Q: What surface does this nanobody cover on its target, an SDR family NAD(P)-dependent oxidoreductase from Alphaproteobacteria?

Target: MAGRLAGRHILISGGGSGIGHATAMRCAEEGAVVTVVGRRLDCLKEVARLTRGHAIAADLTDEAQAFAAVNDAAALMGCLDGIINCVGNAEAAVLEDIDLARWDASLRTNLTSHYLVCRAALPHLRKTRAAAIVNVSALAGIRPGVSSAAYGAAKAGVIQFTKTLAAQLAPDIRVNCVCPGAVDTEMMDRFLAGKSASQQDAFLARYALRRLAIPLEIANLLLFLVSSEAQYITGSNYVCDGGRAYQ

Starting nanobody: QVQLVESGGGLAQAGGSLRLSCAASGRTSLITDYAWFRQPPGKEREFVAAGDKSDGSTYYADSVKGRFTISRDNAKNTVYLQMNSLKPEDTAVYYCAAFVFDYATDMLIPLYWGQGTQVTVSS

Structure prediction before any mutation:
């Protein structure tokens, strides 16, 4: 039986760890040819080995490197059918601690990188049928917290960038966004386990589903949105957070 | 501005002990947790141990639980990692880190990192 992404060629930015790693694995399991792109080549090579795909080291905040990486990915795979943008780096700060250089760096990592990858990919995506883009934002893009104003602005920008791009690239290319909630990591798991039972219960009660996500659960939504099963979905923002932010 | 400076790394024999220190300077009201991470050769940085500044709770990666102990001296603004029963697998660059827990999004977010100190455990 052919997989859900059989015949698809997917570039995953931020593919060396976390959600990006899980997404590369799931896409490959469903028959996609994958290329993972990011800064740390050794992490990327492990994912490429496991998926029998490709790895490209690049600073995706740099225009020349982003364009070279996307063009090389398309050449390695022979075409390019989909983009999943997982690049991001959360930060916390009060406004007075964010100088302009730090502000710009956060916007470049968390927003500009998505734009550069999409722009570089566009000529390749237009050559294929049913091309798709999925951008990963965050809860910080839709609600306040101690995340820096720069990070929050960037992640909100990803949501609106997605809607605008979807309208401009229709009907040929679908573009969607996902806001993941907190994802269970070893540190988060141990943090919570170190609290009293009543503290754990109070923490988890804030989620309708009473738990954090694992990376696989976010990856499954990303996979669906890049697949032909999502043909009638474009310009949407999906909050995937176990019911944390609906209230 | 906060700076984190690690010290106490070096060479140890398997079964031996080392104590790492992390001196914090500067001030921030945002820090909720101090942590140690390590980067083994050719691998990604991984969590080791952390302590919640406000309630004193500590938590550990499974690979070090029972062997390593994190502690903090509030007067000296210094965080320690006592490493006992060392194994060659503990060879890594050890980083001190400061985190904030964002109660609005339920994320532990890194604020500051030290420059790292090398620990090498010979068999």

A: It covers a hydrophobic helical patch at M187, M188 and F191, loops around A92 and V146, and a basic site at R206 and R244. CDR3 reaches all these, while CDR2 meets K195. Numbering is sequential along each chain, not an antibody scheme. Every structure and outcome here is computed, not measured. Each variant is compared with the reference, the best design so far.

Q: What do the binder mutations R27M and A104G do?

A: The predicted effect is positive, making this the reference. Position 27 in CDR1 has no stable contact either way. In CDR3, G104 keeps the backbone hydrogen bond to target R143, while binder D102 gains one to the S147 backbone and binder F101 reaches M188. Glycine may let the loop settle, though neither mutation is tested alone.

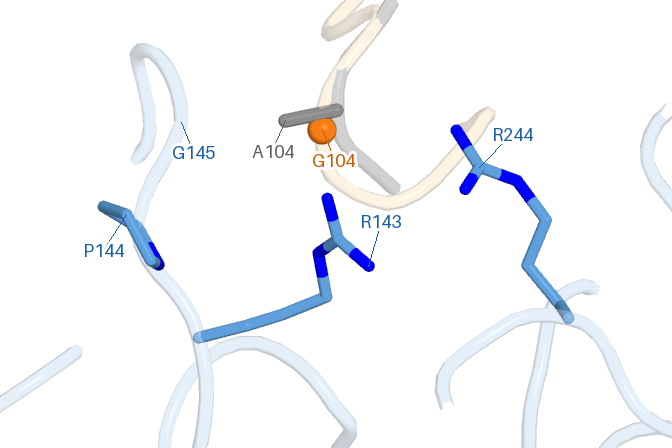
A104G beside target R143, P144, G145 and R244, with the old side chain gray, the new orange and the target blue. The close-ups each come from a single predicted structure, whose polar contacts are dashed; the discussion ignores those that don't recur across predictions.

Q: What about A35L with S57E?

A: The predicted effect is strongly negative. A35 in CDR1 only grazed target M187, and S57 in CDR2 grazed G194 and K195. The variant cannot be placed reliably, which such light contacts do not explain.

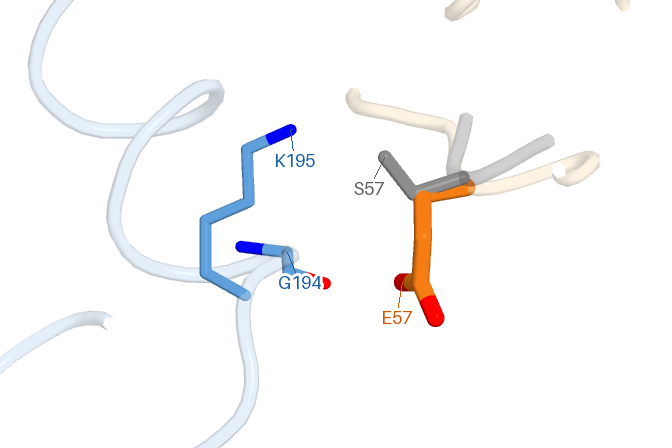
S57E, overlaid on the earlier pose, near target G194 and K195.

Q: And D33N, Y103D and G104T?

A: The predicted effect is neutral, so the reference stands. Position 33 in CDR1 still brushes target F191. In CDR3, D103 loses tyrosine's packing and hydrogen bond with R206. T104 rests against R143 and P144, its backbone bonding to R244 instead of R143, and binder D102 loses its bonds to S147. Gains may offset losses.

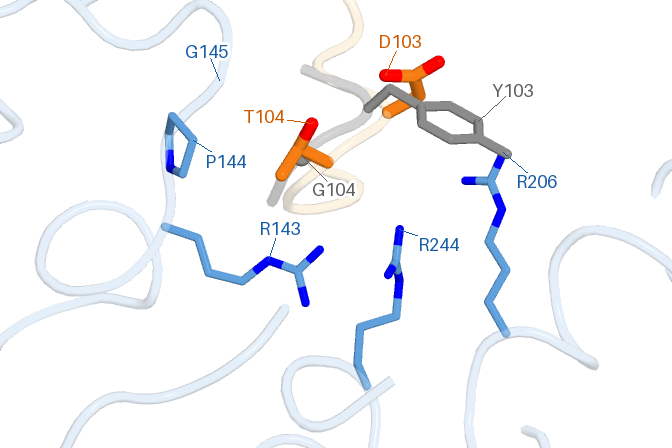
G104T and Y103D near target R143, P144, G145, R206 and R244.

Q: How do V100F and Y103W fare in CDR3?

A: Their predicted effect is negative. F100 adds target A92 to valine's contact with V146. W103 adds F203 and bonds to R206 through its backbone, replacing tyrosine's hydrogen bond. The extra packing leaves the decline unexplained.

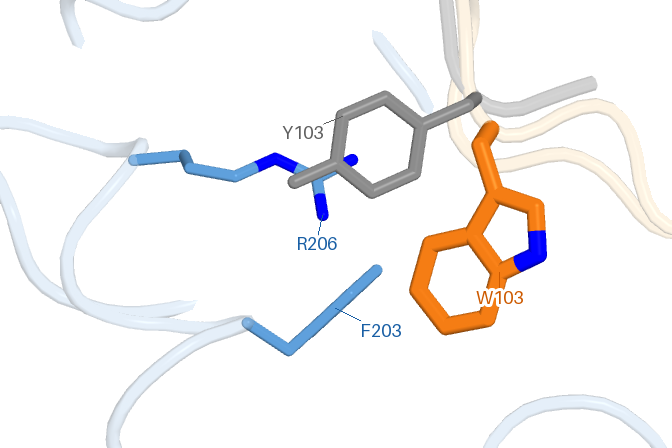
Y103W beside target F203 and R206.

Q: What happens with D102Y, D106Q and I109V?

A: These CDR3 mutations have a strongly negative predicted effect, leaving no dependable pose. D102 hydrogen-bonded to the target's V146 backbone and S147. D106 formed salt bridges with R206 and R244 and a hydrogen bond with Y207, and I109 lay along A90 to A92. Losing the aspartates plausibly matters, since tyrosine is much bulkier and glutamine is uncharged.

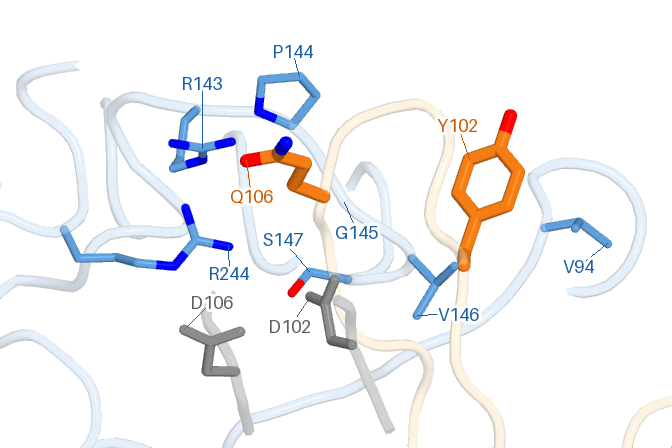
D106Q and D102Y, overlaid on the earlier pose, with target V94, R143 to S147 and R244.

Q: And F99S, D102P and D106Y?

A: The predicted effect is strongly negative, and the binder's placement becomes uncertain. Serine removes the CDR3 ring that lay against target M187. Proline cannot reproduce aspartate's bonds to the V146 loop, and tyrosine offers the arginines no charge. Any of these could be responsible.

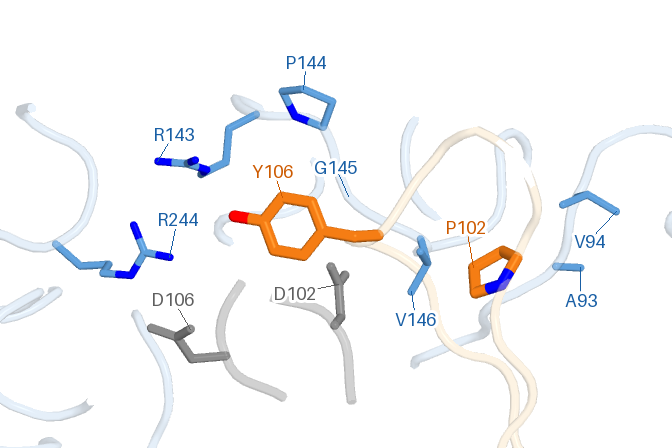
D106Y and D102P, overlaid on the earlier pose, with target A93, V94, R143 to V146 and R244.

Q: What does F101D with Y103L give?

A: A strongly negative predicted effect, with no trustworthy pose. Binder F101 nestled against target M188, F191 and F203, where a carboxylate would probably be costly to bury. Leucine also lacks the hydroxyl of Y103, though variant 3 tolerates losing that tyrosine.

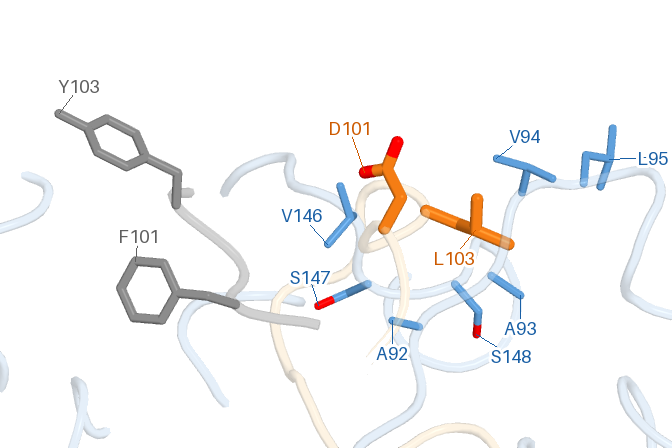
F101D and Y103L, overlaid on the earlier pose, with target A92 to L95 and V146 to S148.

Q: How about G104D and L108I?

A: The predicted effect is strongly negative. D104 touches target G145, and its backbone bond shifts from R143 to R244. Further along CDR3, I108 keeps M187 and M188 but loses F191. Threonine made the same bond switch in a neutral variant, so the added charge or the lost F191 contact seems likelier to matter.

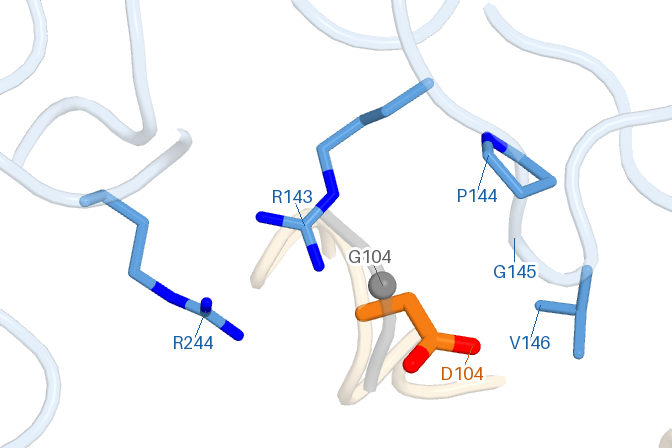
G104D near target R143 to V146 and R244.

Q: And Y59W with D106F?

A: Here the predicted effect is strongly negative, and no pose is convincing. Y59 in CDR2 covered target M187, R190 and F191, where tryptophan may not fit. Phenylalanine cannot make the salt bridges or hydrogen bond of D106.

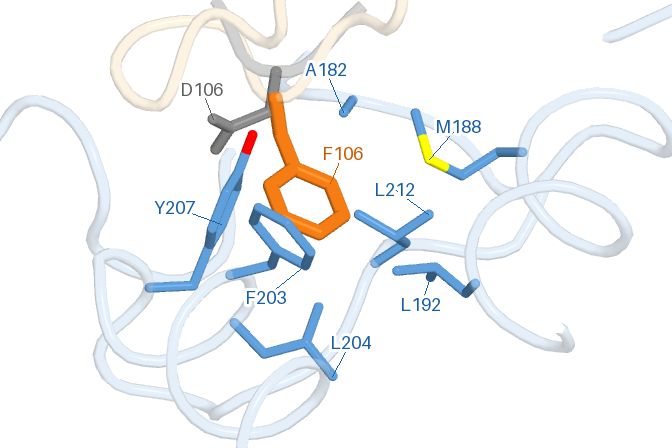
D106F with target A182, M188, L192, F203, L204, Y207 and L212.

Q: What follows from M27R, D33N and F99Y?

A: The predicted effect is positive, and this becomes the reference. Where methionine had no lasting contact, the restored R27 lies against target V94 and forms a salt bridge with D97. N33 now packs against F191, and Y99 adds F191 to M187. R27 made no such bridge at the start, and N33 only brushed F191 in variant 3, so these gains appear to depend on context.

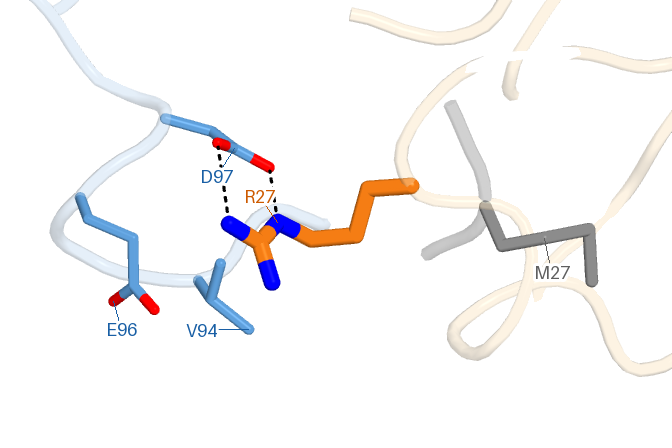
M27R near target V94, E96 and D97, with the old binder overlaid on the new pose.

Q: What about D102L and I109L?

A: For this pair the predicted effect is strongly negative, with no reliable pose. Leucine's side chain cannot make the hydrogen bonds of D102 to target V146 and S147. Moving the branch at 109 may also disturb the fit along A90 to A92.

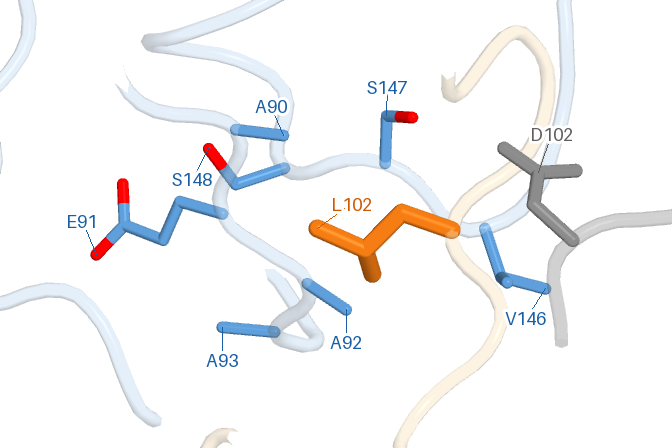
D102L, overlaid on the earlier pose, with target A90 to A93 and V146 to S148.

Q: And T105N with L108E?

A: Their predicted effect is strongly negative, and the complex cannot be modelled with confidence. In CDR3, T105 sat against target L139 and A140, and L108 against M187, M188 and F191. Both replacements are more polar, which probably suits these nonpolar surfaces poorly.

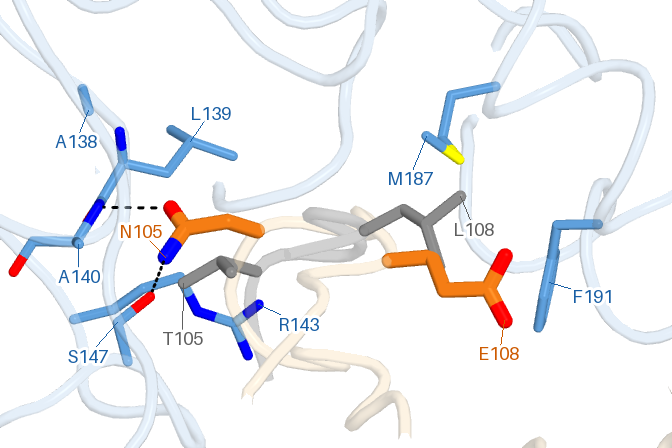
T105N and L108E with target A138 to A140, R143, S147, M187 and F191.

Q: How do N33K and L111F fare?

A: The predicted effect is strongly negative, leaving the pose unresolved. N33 rested on target F191, while L111 in CDR3 only skimmed A92. Lysine may be unwelcome beside a hydrophobic patch and the positive R190.

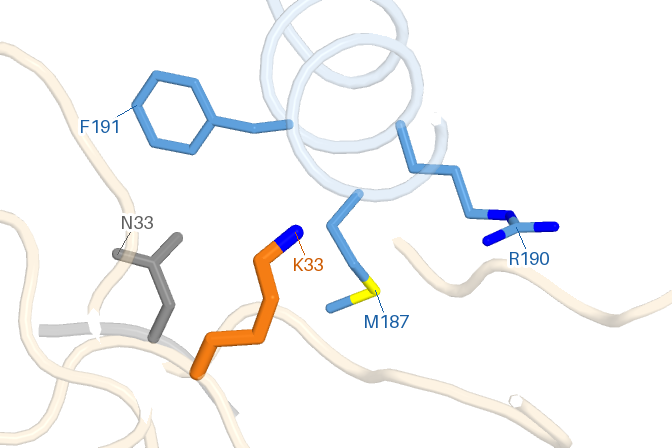
N33K near target M187, R190 and F191.

Q: How do N33W and L111Y fare?

A: The predicted effect is positive, giving a new reference. W33 extends asparagine's F191 contact to target M187 and R190, and Y111 sits against A92, which leucine only skimmed. Binder S57 also gains a hydrogen bond to K195. A broad, uncharged ring plausibly suits the helix. Since a ring at 111 appears here too, lysine is the likelier problem in the previous variant, though no mutation is isolated.

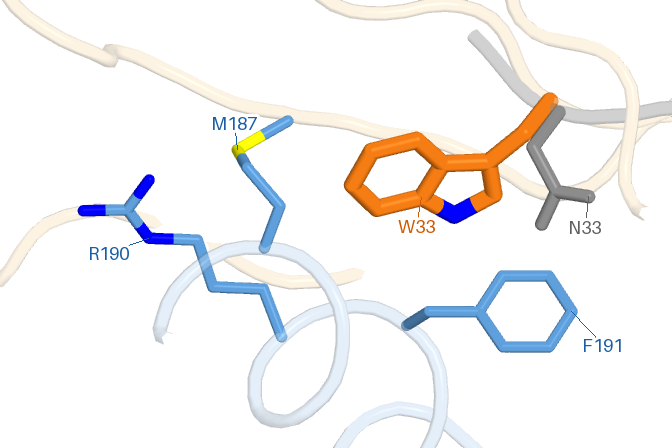
N33W near target M187, R190 and F191.

Q: Which design is best overall?

A: That last variant, which carries D33W, F99Y, A104G and L111Y relative to the start. Together their predicted effect is strongly positive, with a confidently modelled interface.

Final nanobody: QVQLVESGGGLAQAGGSLRLSCAASGRTSLITWYAWFRQPPGKEREFVAAGDKSDGSTYYADSVKGRFTISRDNAKNTVYLQMNSLKPEDTAVYYCAAYVFDYGTDMLIPYYWGQGTQVTVSS

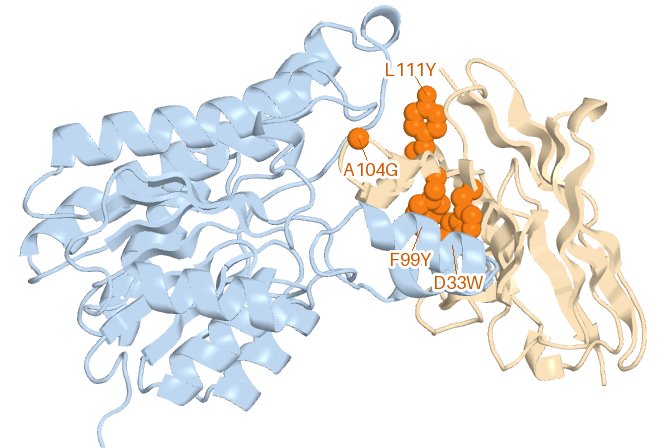
The final complex, target pale blue and binder pale orange, with side chains that differ from the start as orange spheres.

Q: What does this target want from a binder?

A: The predictions favor aromatic and nonpolar cover for target M187, M188 and F191, supplied by binder W33, Y99, F101 and L108. They favor aspartate at 102 for the V146 and S147 loop, and at 106 for R206 and R244. The best design also keeps flexible G104, sets I109 and Y111 against target A92, and pairs R27 with target E96 and D97, and D52 and D55 with K195.

They disfavor charges against the hydrophobic patch, replacing D102 or D106, and extra bulk at 100 and 103. Because the mutations come in groups, each single-position preference remains an inference.